User: Here is the target, a putative RNA-directed DNA polymerase, possibly just one domain: MSKFDIEKFDGKISFSIWRVQMRVVLIQSRLKKVLDGKSKKPTSMTDDQWDELDEKTLSSIQLCLSNEVLLEVANKETVAALWLKLETLYMT

And the starting nanobody: QVQLQESGGGLVQAGGSLRVSCAASGRTSVLLVTAWFRQAPGKEREFLAAMKRNGRTHYGDSVRGRFTISRDYAKNSVDLQLDGLRPEDTAVYYCAASLINLLEFLVEYFHYWGQGTQVTVSS

Computed backbone of the complex, before any changes:
Amino acid sequence: MSKFDIEKFDGKISFSIWRVQMRVVLIQSRLKKVLDGKSKKPTSMTDDQWDELDEKTLSSIQLCLSNEVLLEVANKETVAALWLKLETLYMT
Amino acid sequence: QVQLQESGGGLVQAGGSLRVSCAASGRTSVLLVTAWFRQAPGKEREFLAAMKRNGRTHYGDSVRGRFTISRDYAKNSVDLQLDGLRPEDTAVYYCAASLINLLEFLVEYFHYWGQGTQVTVSS
Repeated sequence: MSKFDIEKFDGKISFSIWRVQMRVVLIQSRLKKVLDGKSKKPTSMTDDQWDELDEKTLSSIQLCLSNEVLLEVANKETVAALWLKLETLYMT
Repeated sequence: QVQLQESGGGLVQAGGSLRVSCAASGRTSVLLVTAWFRQAPGKEREFLAAMKRNGRTHYGDSVRGRFTISRDYAKNSVDLQLDGLRPEDTAVYYCAASLINLLEFLVEYFHYWGQGTQVTVSS
């Protein structure tokens, strides 16, 4: 999984702007569906393939978060759970 | 607010075995990866093994089936069994933990570190 080239979200910059940037990167990488959770898994993909894709995407997104933000969204093990928590905490 | 403490190091003869343990305390629910590294004098820290929260394990090339990582959920510890020890295994062994569900186990991705436990293997 390659590292995404966007500014880290530190809880101090605009989440709404960072959110748009991250979504653009995920669309370009054909990973946007992972944000929506397993209900959006293509029928041609096995559960194991989805879990591997989700894990790779999760790691990449987490690398774009500051340590302080990581602590606020701690222990989320899917992209969908992480994303929901970020939106809950930072979307006004 | 996470503290890591290693134990179990010591002096052992070549061919021997040791078990090192990493006890975690504090807000341990935030940790997604716990790993073992080592550092010999004058060398950089070397990745040995990692345990993810979901139970998956990963090993560095240097272990080659000699080291085994395991978890004790009751004690909230992650242990490394060191078998077939050689003098070149002499090093300080460090426990580390990360807030990220890592795919690469580079030193800079680990947020918490223990003080280390010395392992010395005599010839």

How does it sit?

Advisor: All structures here are modelled, and every verdict on binding is a prediction from them, not a measurement. Numbering runs sequentially along each chain, without an antibody scheme.

The binder's CDR3 lies against target helices: Leu99, Ile100, Leu103 and Tyr109 pack there, while Asn101 and His111 make hydrogen bonds. In CDR2, Lys52 and Arg56 form salt bridges with target Glu55. CDR1 meets target Leu71, Ala74 and Asn75. Each step mutates the template, the best design so far.

User: Binder Arg56 pairs with target Glu55, and Tyr112 grazes target Leu71. Do lysine in place of Arg56 and aspartate in place of Tyr112 give the target a stronger partner?

Advisor: No, a weaker one is predicted. Neither new residue holds a contact, and binder Arg27 loses its hydrogen bond to target Leu71's backbone. Either mutation could be responsible.

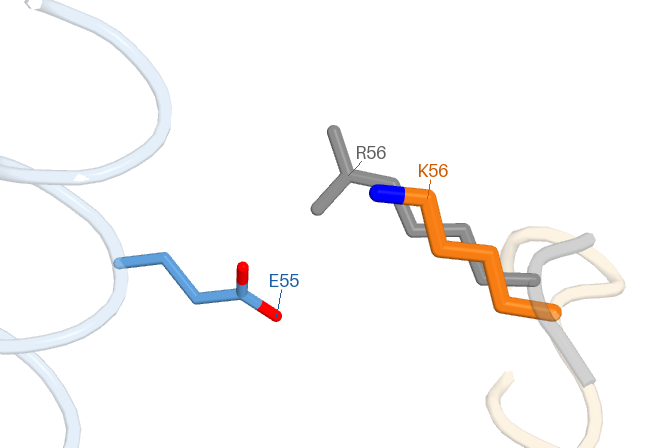
Lysine in place of Arg56 near Glu55, with the old side chain gray, the new orange and the target blue. Throughout, dashed lines are the polar contacts of just the one model drawn; the text counts only contacts that most of the models share.

User: Binder Leu99 packs against target Leu70 and Leu71; Asn101 makes backbone hydrogen bonds with target Ser59 and Gln62. Are asparagine in place of Leu99 and serine in place of Asn101 an improvement?

Advisor: No, a large predicted setback, with no reliable pose. A polar amide plausibly suits those leucines poorly, though the serine may also matter.

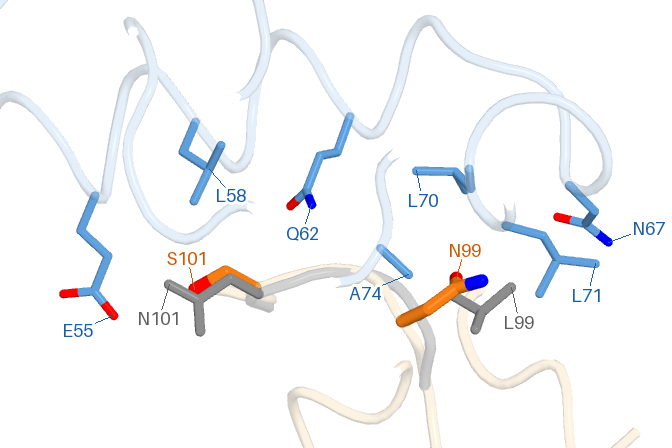
Asparagine in place of Leu99 and serine in place of Asn101, near target Gln62, Leu70 and Leu71.

User: Binder Asn54 brushes target Glu77. With arginine in place of Asn54, does the binder attach better?

Advisor: No, about as before in the model. Arginine packs and forms a salt bridge with Glu77, but binder Val30 loses target Leu71, perhaps offsetting the gain. The template stays.

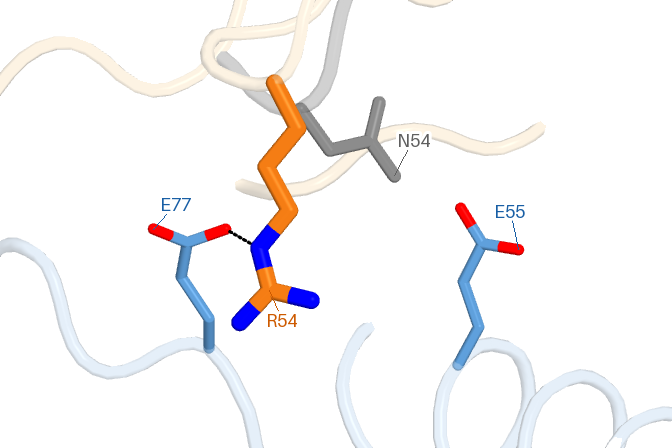
Arginine in place of Asn54, with target Glu55 and Glu77.

User: Binder Val30 rests on target Leu71 and Ala74; Arg53 skims target Asn75 and Glu77. Proline in place of Val30 and lysine in place of Arg53: keep, cut or indifferent?

Advisor: Cut; predicted binding worsens sharply, and the placement is uncertain. Proline may distort CDR1, but its effect cannot be separated from the lysine's.

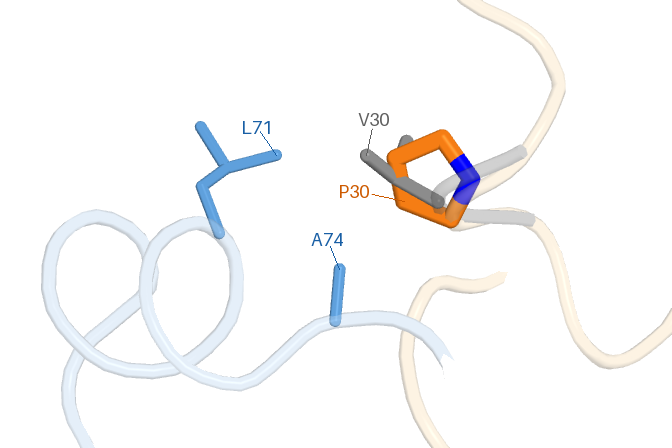
Proline in place of Val30, with target Leu71 and Ala74.

User: Binder Ile100 packs against target Gln62, Leu63 and Leu70. Claim: tyrosine in place of Ile100, with glycine in place of the lightly touching Arg53, binds about like the template. True or false?

Advisor: False; it is predicted to bind far worse, without a convincing pose. Tyrosine may crowd the helices, or glycine may loosen CDR2.

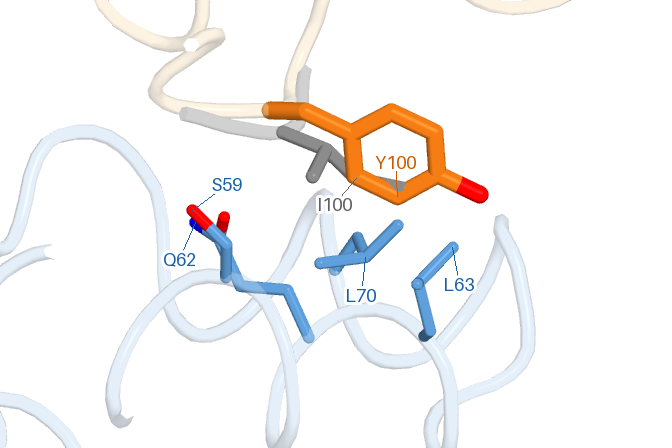
Tyrosine in place of Ile100, near target Gln62, Leu63 and Leu70.

User: Binder His111 hydrogen-bonds to target Asn67, and Arg56 pairs with target Glu55. Do phenylalanine in place of His111 and glutamine in place of Arg56 make a stronger partner?

Advisor: No, a much weaker one is predicted, with no trustworthy pose. Phenylalanine cannot supply that hydrogen bond and glutamine is uncharged, so both could contribute.

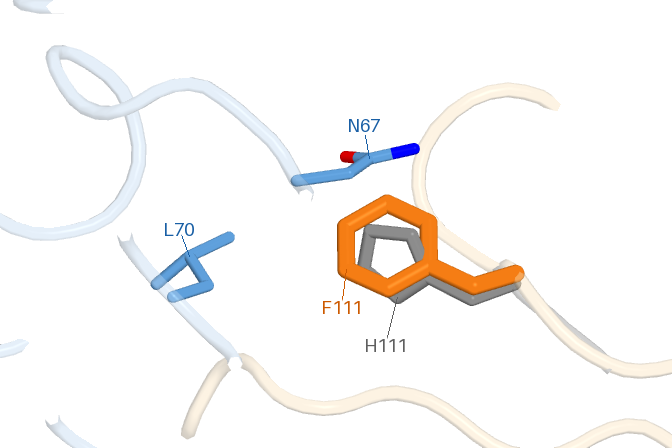
Phenylalanine in place of His111, with target Asn67 and Leu70.

User: Binder Ser29 only grazes target Asn75. Is valine in place of Ser29 an improvement?

Advisor: No, a large predicted loss, and the model cannot place the binder confidently. So light a contact does not explain this; the loop may need a small or polar residue.

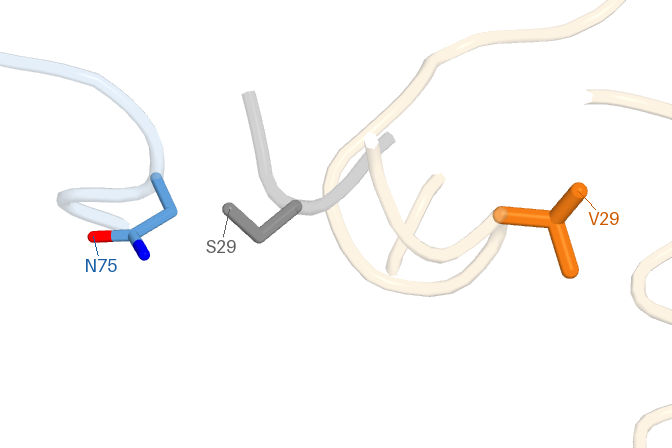
Valine in place of Ser29, laid onto the earlier design's pose near target Asn75.

User: Binder Leu32 packs on target Asn75, and Leu102 brushes target Ser59. With valine in place of both Leu32 and Leu102, does it attach better?

Advisor: No, less well in the prediction. Val32 just reaches target Ala74, and Val102 still brushes Ser59. Binder Arg53 gains a hydrogen bond to Ala74's backbone, but Ile100 loses target Leu63. Shorter side chains probably loosen the fit.

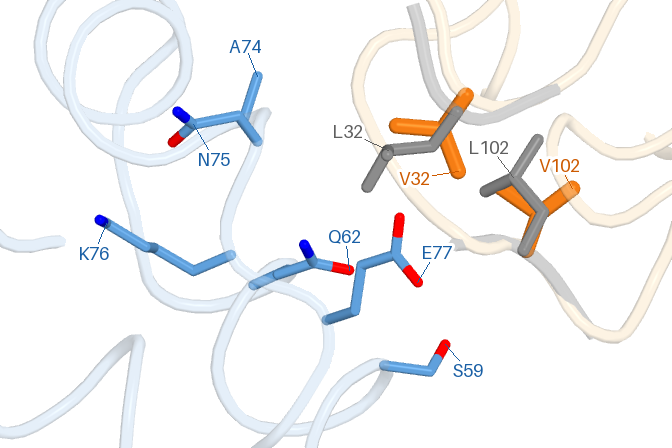
Valine in place of Leu32 and Leu102, near target Ser59, Ala74 and Asn75.

User: Binder Lys52 pairs with target Glu55, and Asn101 bonds with target Ser59 and Gln62. Your call on arginine in place of Lys52 and aspartate in place of Asn101?

Advisor: Cut; predicted binding falls steeply, leaving no dependable pose. Aspartate could repel nearby Glu55, though the bulkier arginine is also suspect.

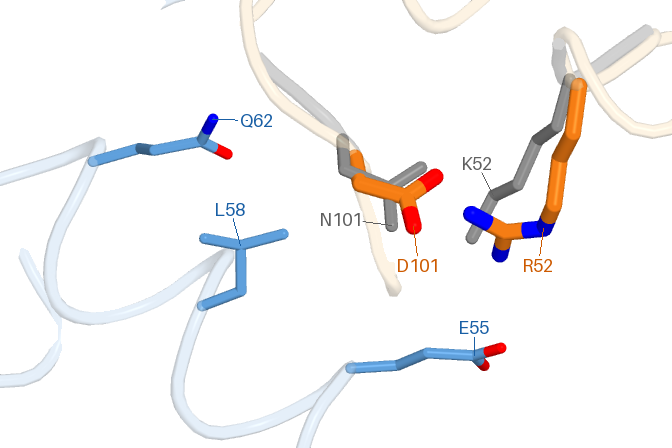
Arginine in place of Lys52 and aspartate in place of Asn101, near target Glu55 and Gln62.

User: Binder Asn54 skims target Glu77, and Arg56 bridges to target Glu55. Claim: leucine in place of Asn54 with lysine in place of Arg56 matches the template.

Advisor: True, predicted binding is about equal, so the template stands. Leucine packs on Glu77, while lysine again loses the salt bridge. Either the packing compensates, or the first step's loss owes more to Asp112.

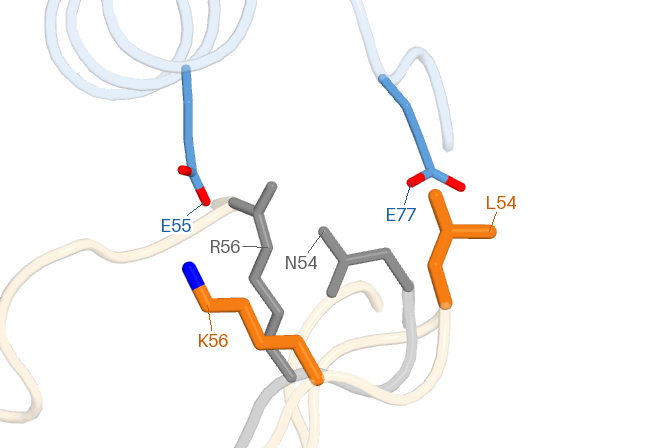
Leucine in place of Asn54 and lysine in place of Arg56, with target Glu55 and Glu77.

User: Binder Val30 sits against target Leu71 and Ala74. Does isoleucine in place of Val30 make a stronger partner?

Advisor: Yes, a stronger one is predicted, and it becomes the template. Ile30 packs only on Ala74, and binder Arg27 loses its bond to Leu71, so the contacts do not explain the gain.

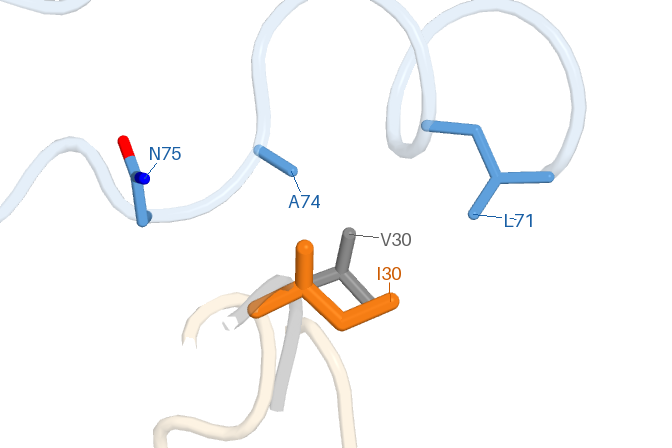
Isoleucine in place of Val30, with target Leu71, Ala74 and Asn75.

User: Binder Ile30 now touches target Ala74, and Lys52 pairs with target Glu55. Are valine in place of Ile30 and histidine in place of Lys52 an improvement?

Advisor: No, a predicted step backward. Binder Val30 and Arg27 regain target Leu71, but histidine hardly reaches Glu55. Undoing the previous gain could be enough to account for this.

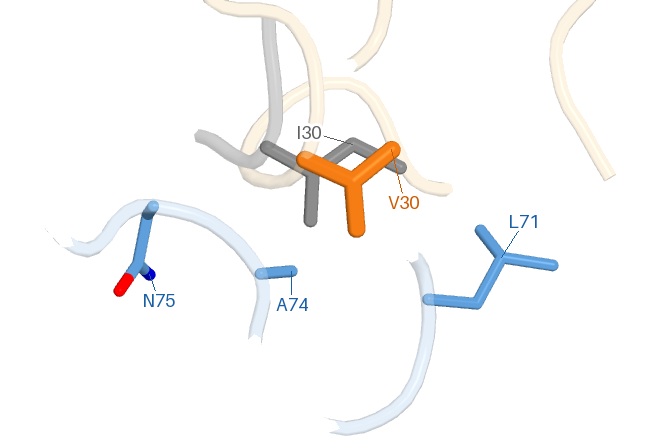
Valine in place of Ile30, with target Leu71, Ala74 and Asn75.

User: Binder Leu32 meets target Asn75; Leu103 packs on target Glu55, Lys56 and Ser59. With isoleucine in place of Leu32 and glutamate in place of Leu103, does it attach better?

Advisor: No, far less well by prediction, with no settled pose. Glutamate beside Glu55 may be repelled, although isoleucine's branching could also hurt.

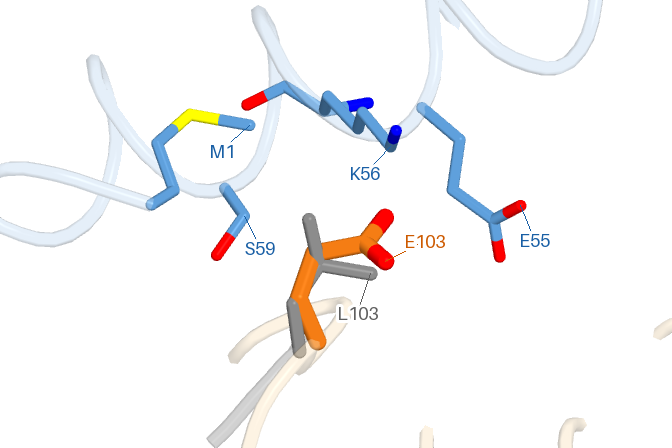
Glutamate in place of Leu103, near target Glu55, Lys56 and Ser59.

User: Binder Leu102 lightly touches target Ser59. Isoleucine in place of Leu102: keep, cut or indifferent?

Advisor: Cut; predicted binding worsens greatly. The light touch remains, so contacts offer no explanation. Branching near the backbone, shared with the earlier valine, may strain CDR3.

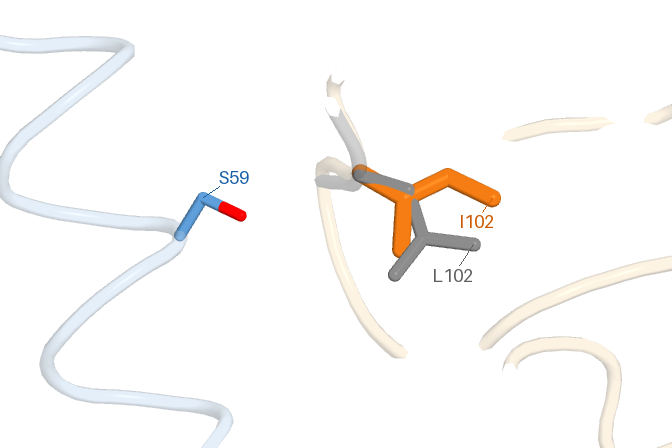
Isoleucine in place of Leu102, with target Ser59.

User: In this template binder Asn54 has no steady contact, while Leu103 lies on target Glu55, Lys56 and Ser59. Claim: threonine in place of Asn54 with valine in place of Leu103 binds about equally.

Advisor: True, as modelled, and the template stays. Threonine grazes target Glu77, and valine keeps leucine's partners, suggesting a smaller hydrophobic residue suffices there.

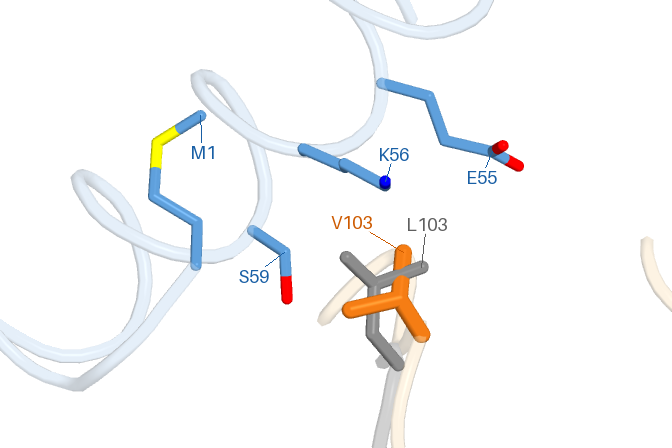
Valine in place of Leu103, near target Glu55, Lys56 and Ser59.

User: Binder Ile30 packs on target Ala74, and His111 bonds to target Asn67. Do valine in place of Ile30 and aspartate in place of His111 make a stronger partner?

Advisor: No, a far weaker one is predicted. Yet aspartate keeps the hydrogen bond, binder Val30 and Arg27 regain target Leu71, and Leu99 adds Asn67. The contacts leave this unexplained; aspartate's charge may add to the cost of reverting position 30.

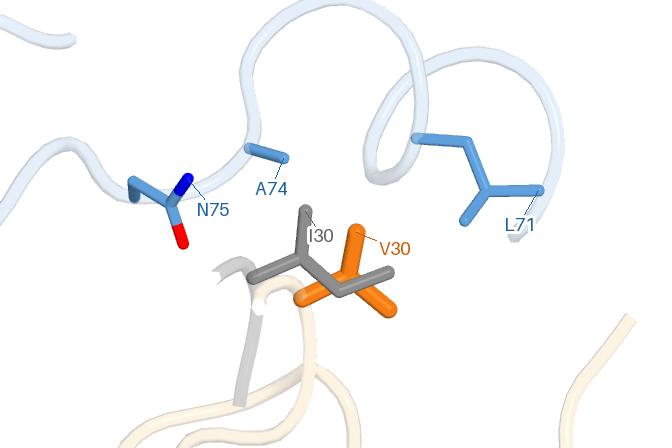
Valine in place of Ile30, near target Leu71 and Ala74.

User: Binder Leu32 rests on target Asn75, and Lys52 bridges to target Glu55. Are tryptophan in place of Leu32 and histidine in place of Lys52 an improvement?

Advisor: Yes, a predicted improvement, and both enter the template. Tryptophan packs on target Leu58, Lys76 and Glu77 and hydrogen-bonds to Ala74's backbone. Binder Arg53 also bonds to that backbone, and Ile30 reaches target Leu71. Histidine holds no contact, so the broad ring plausibly outweighs the lost salt bridge, though it is never tested alone.

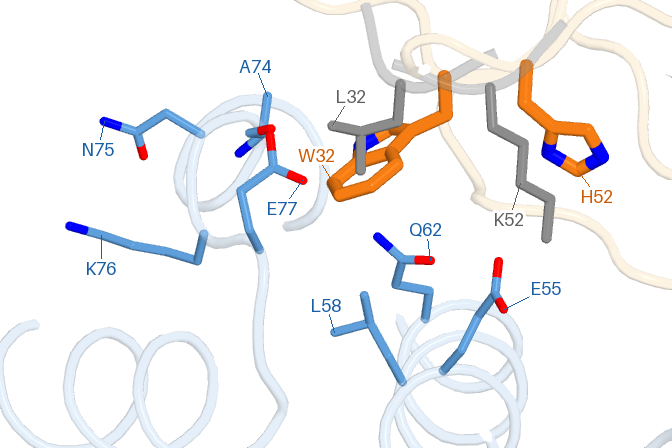
Tryptophan in place of Leu32 and histidine in place of Lys52, near target Glu55, Leu58, Ala74 and Glu77.

User: Binder Ile30 now packs on target Leu71 and Ala74; Val33 has no steady contact. With valine in place of Ile30 and isoleucine in place of Val33, does it attach better?

Advisor: Yes, it is predicted to attach better, and both are kept. Valine retains the same partners and Ile33 stays off the target, so contacts give no reason. Ile33 may support the loop, or Trp32 may change what fits at position 30.

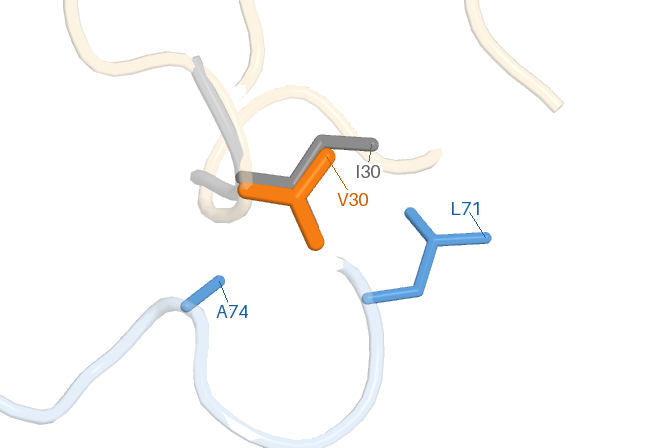
Valine in place of Ile30, with target Leu71 and Ala74.

User: Which design is best overall?

Advisor: This last one, with Trp32, Ile33 and His52, has a confidently modelled interface and is predicted to bind far better than the start: QVQLQESGGGLVQAGGSLRVSCAASGRTSVLWITAWFRQAPGKEREFLAAMHRNGRTHYGDSVRGRFTISRDYAKNSVDLQLDGLRPEDTAVYYCAASLINLLEFLVEYFHYWGQGTQVTVSS

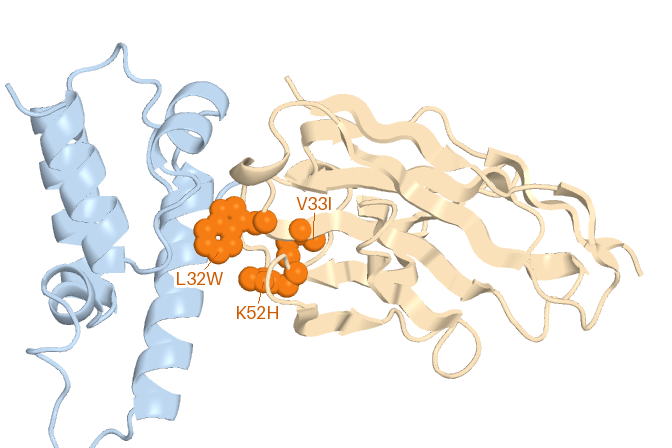
The final complex, target pale blue and binder pale orange, with side chains that differ from the start as orange spheres.

User: What does this target want from a binder?

Advisor: The predictions favor hydrophobic binder residues at 99 and 100 against target Leu63, Leu70 and Leu71, with Tyr109 alongside and leucine or valine at 103. They favor valine or isoleucine at 30, and tryptophan at 32 reaching target Leu58 and Glu77.

Around that packing, binder Arg53 and Arg56 pair with target Glu77 and Glu55. Asn101 hydrogen-bonds with target Glu55, Ser59 and Gln62, His111 with Asn67, and Arg27 with Leu71's backbone. Position 54 appears tolerant, and Lys52 is dispensable alongside Trp32.

The clearest things to avoid, each tested alone, are valine at 29 and isoleucine at 102. On evidence from paired mutations only, the predictions also disfavor acids at 101, 103 or 111, proline at 30, asparagine at 99, tyrosine at 100 and phenylalanine at 111.